# Side-chain substitutions in a minibinder against a CdiI immunity protein

A phenylalanine ringed by binder side chains marks this site on the CdiI immunity protein domain-containing protein from Micrococcales. Every structure and binding effect described here is a prediction, presumably a reasonable guess, and none is a measurement.

Target sequence: MSDFTYQGPADIDRAIGYFVGLDDSEKDALAVIEFDGVIDELQAEYEKASADPAYRPTDDFLVRLGDYLGMAGDSATA

Starting 70-residue minibinder: SPSNEEVIARLRRNIEKIIEIIVLLIKLIEPLRKAGGDDDPTVRTLESNVPKAKSIEDILIARLERRRNQ

Backbone model:
Amino acid sequence: MSDFTYQGPADIDRAIGYFVGLDDSEKDALAVIEFDGVIDELQAEYEKASADPAYRPTDDFLVRLGDYLGMAGDSATA
Amino acid sequence: SPSNEEVIARLRRNIEKIIEIIVLLIKLIEPLRKAGGDDDPTVRTLESNVPKAKSIEDILIARLERRRNQ
Repeated sequence: MSDFTYQGPADIDRAIGYFVGLDDSEKDALAVIEFDGVIDELQAEYEKASADPAYRPTDDFLVRLGDYLGMAGDSATA
Repeated sequence: SPSNEEVIARLRRNIEKIIEIIVLLIKLIEPLRKAGGDDDPTVRTLESNVPKAKSIEDILIARLERRRNQ
């Protein structure tokens, strides 16, 4: 929760709180959602960098990517 | 509640997705390294994510193996 600054609907806040109490299979389902978003963003960054040698990912993207992978690793921890 | 086989299928899908993330990281790094060099801070930051993603892959594989043995 501390790694998310989400201002969307209450369903996401409720899902995050519910995640703390989940068993392994329920955590896996939430991790799937997180990975799809990261995949889409990485694909878009790759396409931009391939098309324009001057393109560079933003610092915000780099920070968010590292935070997502750290959080996903914590959620996946055995 | 999902069946054990459904959990296994979701874990396999998660493993495929983390592998795809690793591939995309490497693909993104390549043009950036060509443009900015090996010491480019953006390249170094992106490269640091590869071990993180590989660690997640290892954890998910261990979870998958636990489920398959149930």

The binder's first helix runs along target F35, I39 and L42, and its second along target L62, L69 and A76. Substitutions are always in the binder, and each design is built on and compared with the current lead, the best so far.

## 1. R63->K

Binder R63, in the second helix, hydrogen-bonds to the backbone of target A76 and T77. With lysine there, predicted affinity increases, and this design becomes the current lead. K63 bonds to the backbone of target A76 and A78, rests against A76 and forms a salt bridge with D28. Its compact charged tip may fit among these oxygens better than arginine's broad one.

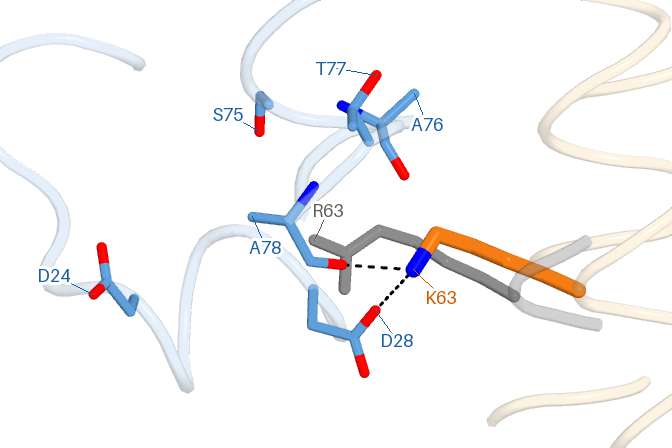
R63->K near target D28, A76 and A78, with the old side chain gray, the new one orange and target residues blue. Only one of the repeated predictions is pictured each time, with dashes for its possible hydrogen bonds; the text goes by what most predictions agree on, which may be fewer bonds.

## 2. S55->R and R67->L

In the second helix, S55 has no lasting target contact, while R67 pairs with target D28. The design outperforms in silico, and both substitutions are carried forward. R55 stays free, but L67 lies against target L22, and binder S1, N4 and R10 gain contacts with target D24, K27 and A31. The new hydrophobic pairing may help, though it is not tested alone.

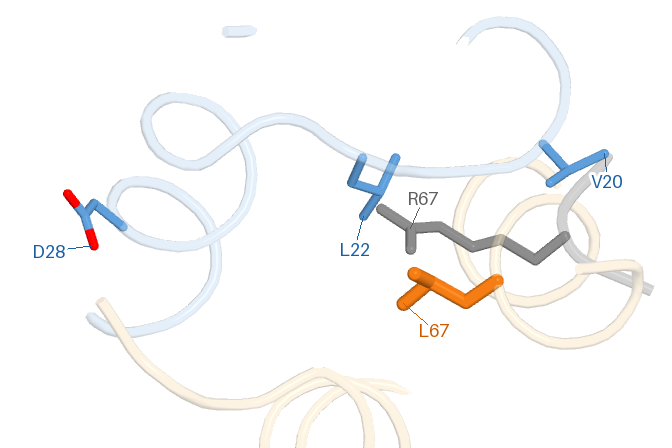
R67->L beside target V20, L22 and D28.

## 3. V7->I, E20->T and I21->M

Along the first helix, V7 touches target K27, E20 touches I39, and I21 nestles among F35, V38, I39 and L42. The modelled interaction gets much weaker. T20 and M21 keep their partners, with M21 also reaching target Y68, but I7 loses contact. The binder shifts, giving up the S1, N4 and R10 contacts, perhaps because longer side chains crowd the interface.

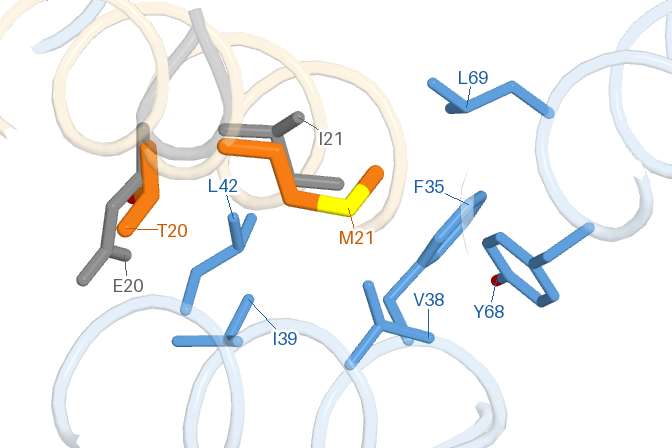
I21->M and E20->T near target F35, I39, L42 and Y68, with the old binder superposed on the new pose.

## 4. E16->R

First-helix E16 makes no consistent contact with the target. Reversing its charge is predicted to destabilize the complex. R16 finds no partner either, although the binder moves, and local contacts do not explain the result.

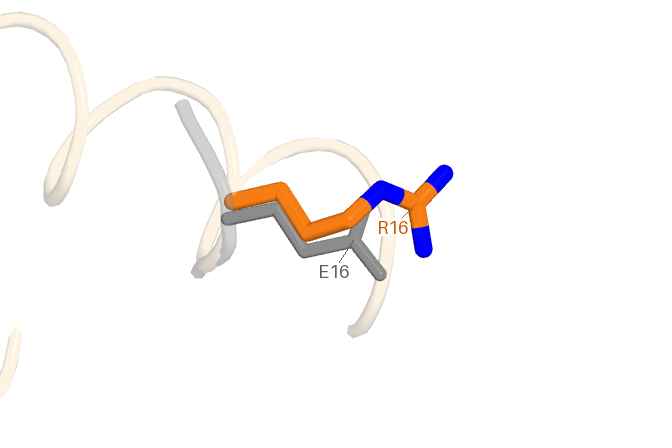
E16->R, with the old binder superposed on the new pose and no target residue near enough to draw.

## 5. R66->M

Late in the second helix, R66 bonds to the backbone of target G21, leans on L22 and forms a salt bridge with E26. The methionine design underperforms in silico. M66 only grazes target Y18, V20, G21 and L22. Lacking both charge and hydrogen-bond donors, it presumably cannot hold this loop as arginine does.

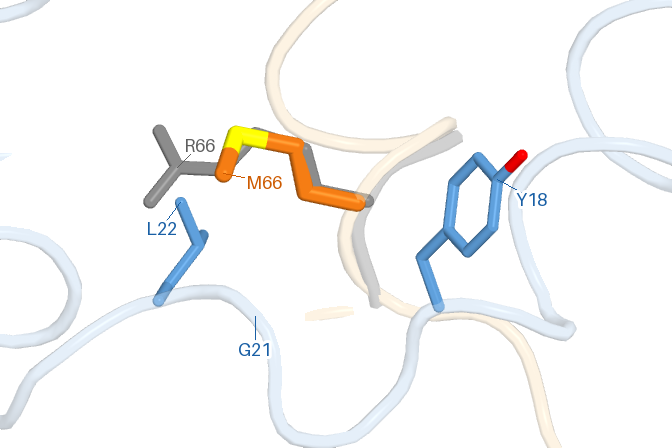
R66->M near target Y18, G21 and L22, with the old binder superposed on the new pose.

## 6. K52->M and E57->L

In the second helix, K52 brushes target G66 and L69, and E57 has no regular partner. Predicted affinity decreases. M52 settles against target L69 while L57 remains unengaged, and the shifted binder loses contacts at S1, P2 and R66. Exposing a leucine may be costly, but the two effects cannot be separated.

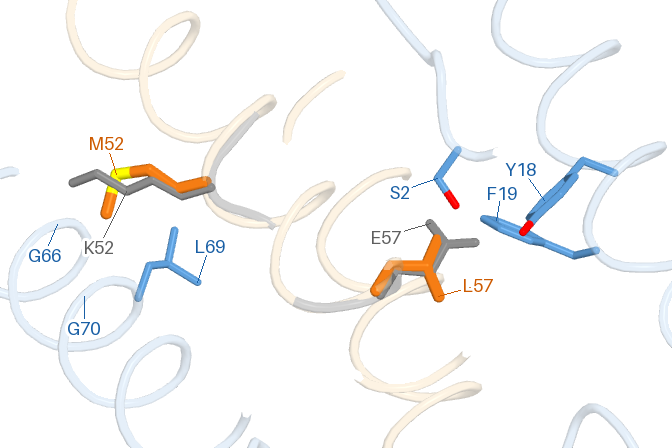
K52->M and E57->L with target Y18, G66 and L69, the old binder superposed on the new pose.

## 7. L24->H, P31->S and Q70->W

First-helix L24 covers target I39, L42 and Q43, P31 skims A49, and terminal Q70 skims V20 and G21. The design underperforms badly in silico. H24 hydrogen-bonds to target Q43 but leaves I39, S31 meets Y46, and W70 finds no stable contact. The binder shifts, and its K63 parts from target L22 and E26. A polar ring on a hydrophobic patch is one possible cause.

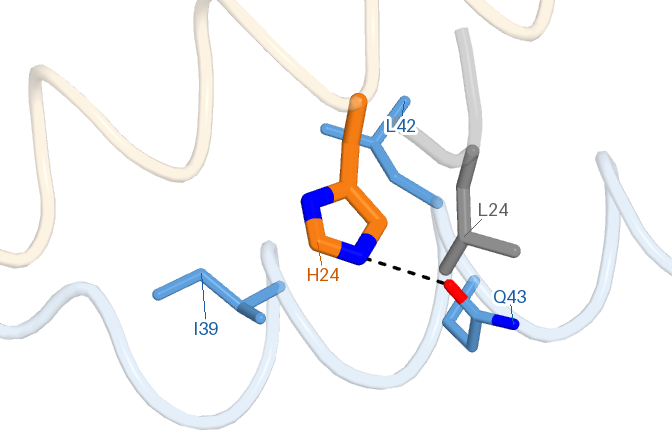
L24->H beside target I39, L42 and Q43.

## 8. I18->E and L24->H

Binder I18 lies against target F35, and L24 spans I39, L42 and Q43. Predicted affinity decreases sharply. No reliable binding arrangement emerges, so new contacts cannot be assigned. Together the substitutions probably make the first helix too polar for the surface it covers.

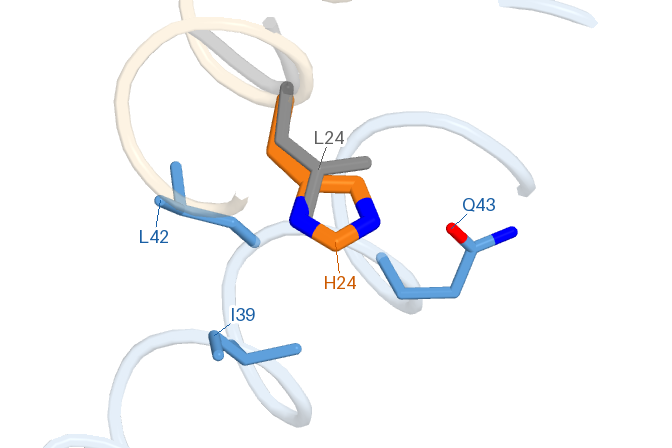
L24->H near target I39, L42 and Q43, with the variant superposed on the earlier pose.

## 9. L24->A and R66->K

Binder L24 sits over target I39, L42 and Q43, while R66 engages G21, L22 and E26. The modelled interaction gets weaker as the binder repositions. A24 reaches only target L42, which binder I21 no longer touches. K66 keeps target L22 and E26 but lacks the G21 backbone bond. Either reduced packing or the missing bond could account for the decline.

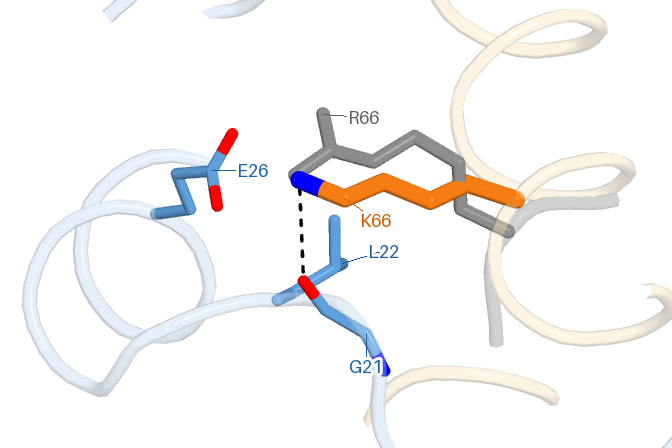
R66->K near target G21, L22 and E26, with the old binder superposed on the new pose.

## 10. N4->Q, T42->Y and I59->L

First-helix N4 hydrogen-bonds to target K27. In the second helix, T42 bonds to target R56 and touches P57 and L62, while I59 meets A76. The combination is predicted to destabilize the complex severely. Q4 loses its partner, Y42 keeps its neighbours without the hydrogen bond, and L59 adds target T77. The lost bonds or tyrosine's bulk may explain why the binder shifts.

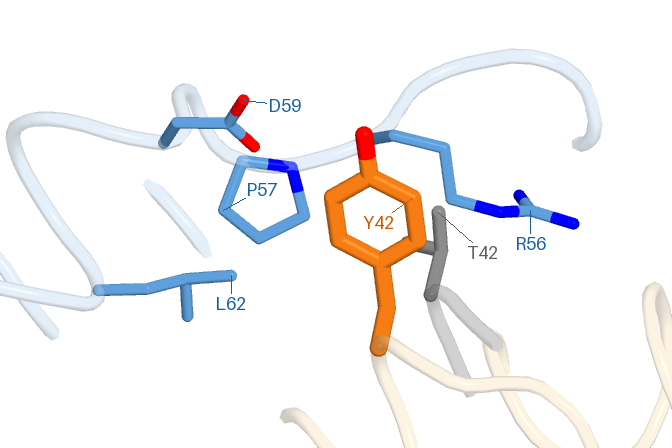
T42->Y among target R56, P57, D59 and L62.

## 11. R10->L

First-helix R10 rests on target A31 and bonds to its backbone. Predicted affinity is essentially unchanged, so the current lead stays. L10 retains the packing without the bond, which appears dispensable or is offset by new bonds from binder K52 and R55 to target G66 and T77.

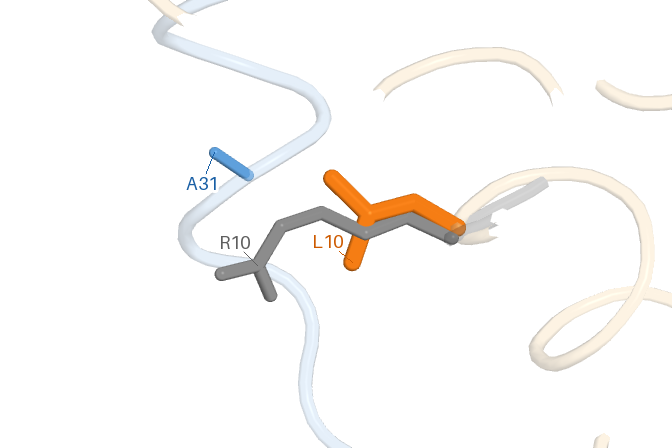
R10->L next to target A31.

## 12. K52->Y

Binder K52 only lightly touches target G66 and L69. With tyrosine, the modelled interaction gets far weaker. Y52 presses against target L69 and G70, while binder N49 loses L65. A rigid ring may be too bulky for this stretch of target helix.

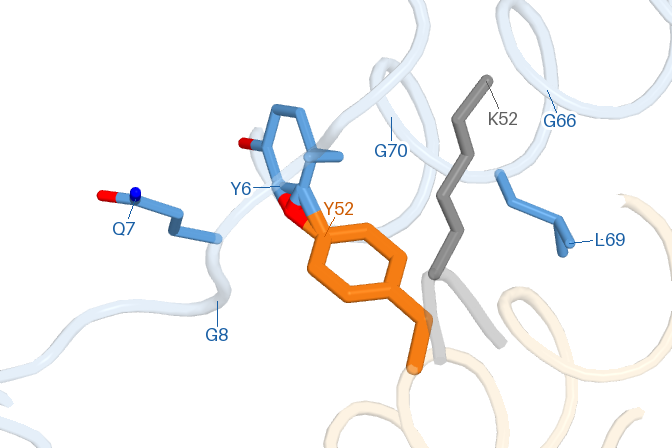
K52->Y near target G66, L69 and G70.

## 13. K63->R

In the current lead, K63 touches target L22 and L30, pairs with E26 and bonds to the backbone of A76 and A78. Restoring arginine causes a large decrease in predicted affinity. R63 keeps only the backbone bonds, and the displaced binder loses contacts at S1, N4 and R10. As in design 1, shape seems to matter beyond charge.

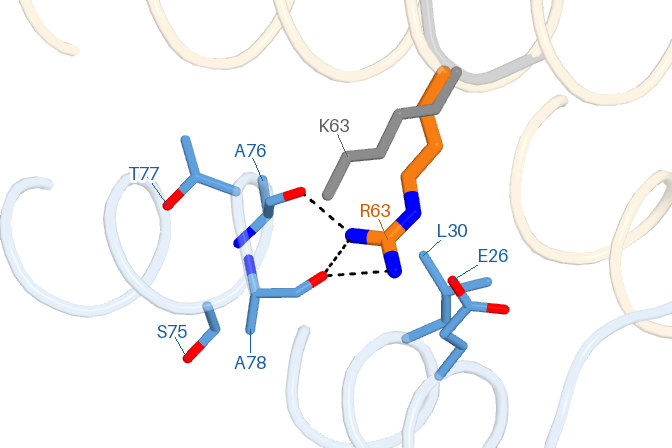
K63->R among target E26, L30, A76 and A78, with the old binder superposed on the new pose.

## 14. P2->M, T45->S and K52->M

Near the N-terminus, P2 touches target K27; in the second helix, T45 grazes target L62 and K52 grazes G66 and L69. These substitutions are predicted to stabilize the complex, and all enter the current lead. M2 spans target K27 and A31, S45 sits against L62, and M52 against L69. Closer packing is a plausible reason, although M52 also appears in the weaker design 6 and cannot take the credit alone.

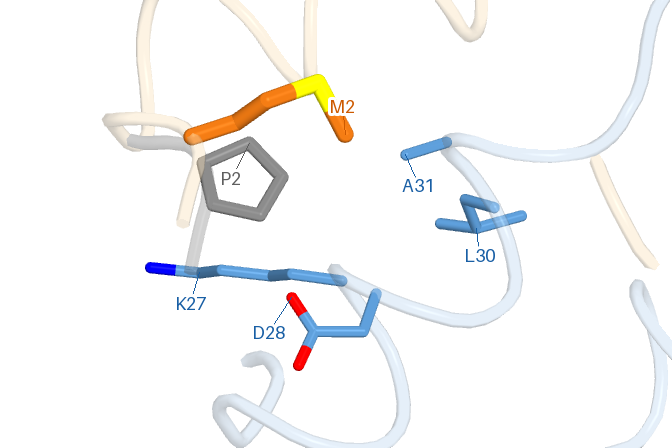
P2->M beside target K27, L30 and A31.

## 15. L28->R

First-helix L28 lies against target E45. The arginine design falls far behind, underperforming in silico. The model cannot place it with confidence. Although target E45 offers an opposite charge, arginine may be too long and polar to fit beside nearby L42 and F61.

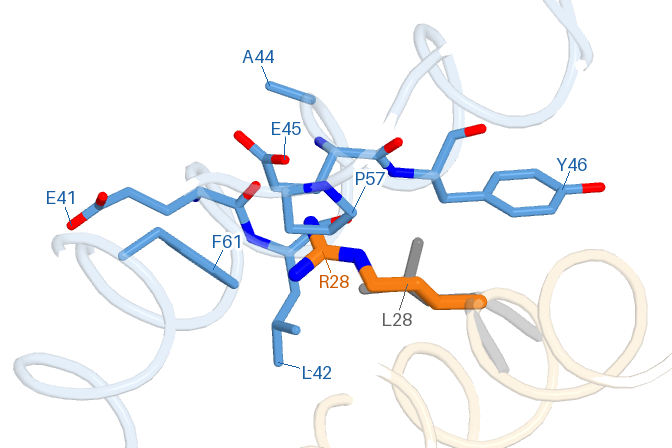
L28->R near target L42, E45 and F61, with the variant superposed on the earlier pose.

## 16. E20->M and I56->N

First-helix E20 touches target I39, and second-helix I56 fits against L69, A72 and G73. The modelled interaction gets markedly weaker. M20 keeps its partner, whereas N56 trades packing for backbone bonds to target L69 and G73. The binder shifts, and its K63 and R66 both release target E26. Lost hydrophobic contact at position 56 is a likely, though unisolated, cause.

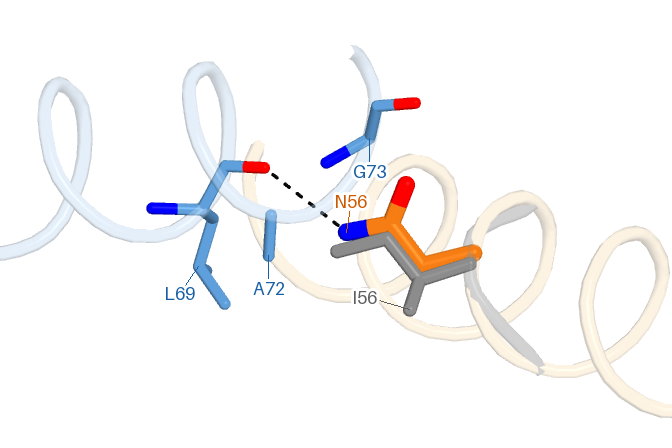
I56->N near target L69, A72 and G73, with the old binder superposed on the new pose.

## What the target wants

Design 14 is the best overall and far outperforms the start in silico, carrying P2->M, T45->S, K52->M, S55->R, R63->K and R67->L.

Final sequence: SMSNEEVIARLRRNIEKIIEIIVLLIKLIEPLRKAGGDDDPTVRSLESNVPMAKRIEDILIAKLERLRNQ

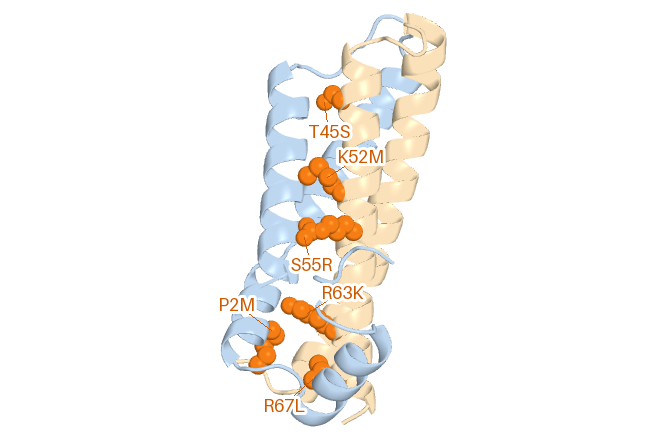
The final complex, with the target pale blue, the binder pale orange and substituted side chains as orange spheres.

The predictions favor aliphatic side chains along both helices: binder I18, I21, L24 and L28 against the target stretch from F35 to E45, and I56 against L69, A72 and G73. Only position 28 among these is tested alone. Binder K17 and D40 add salt bridges to target D36 and R56 throughout the retained start and finish, but are never varied.

Near target L22 and E26, the predictions favor lysine at binder position 63 and arginine at 66, which combine salt bridges with backbone bonds. Leucine at 67 and methionine at 2 and 52 belong to favorable combinations, and position 10 accepts arginine or leucine.

The changes to avoid, on these predictions, are polar replacements within the hydrophobic face, tyrosine at 52, arginine at 16, 28 or 63, and removal of the charge at 66.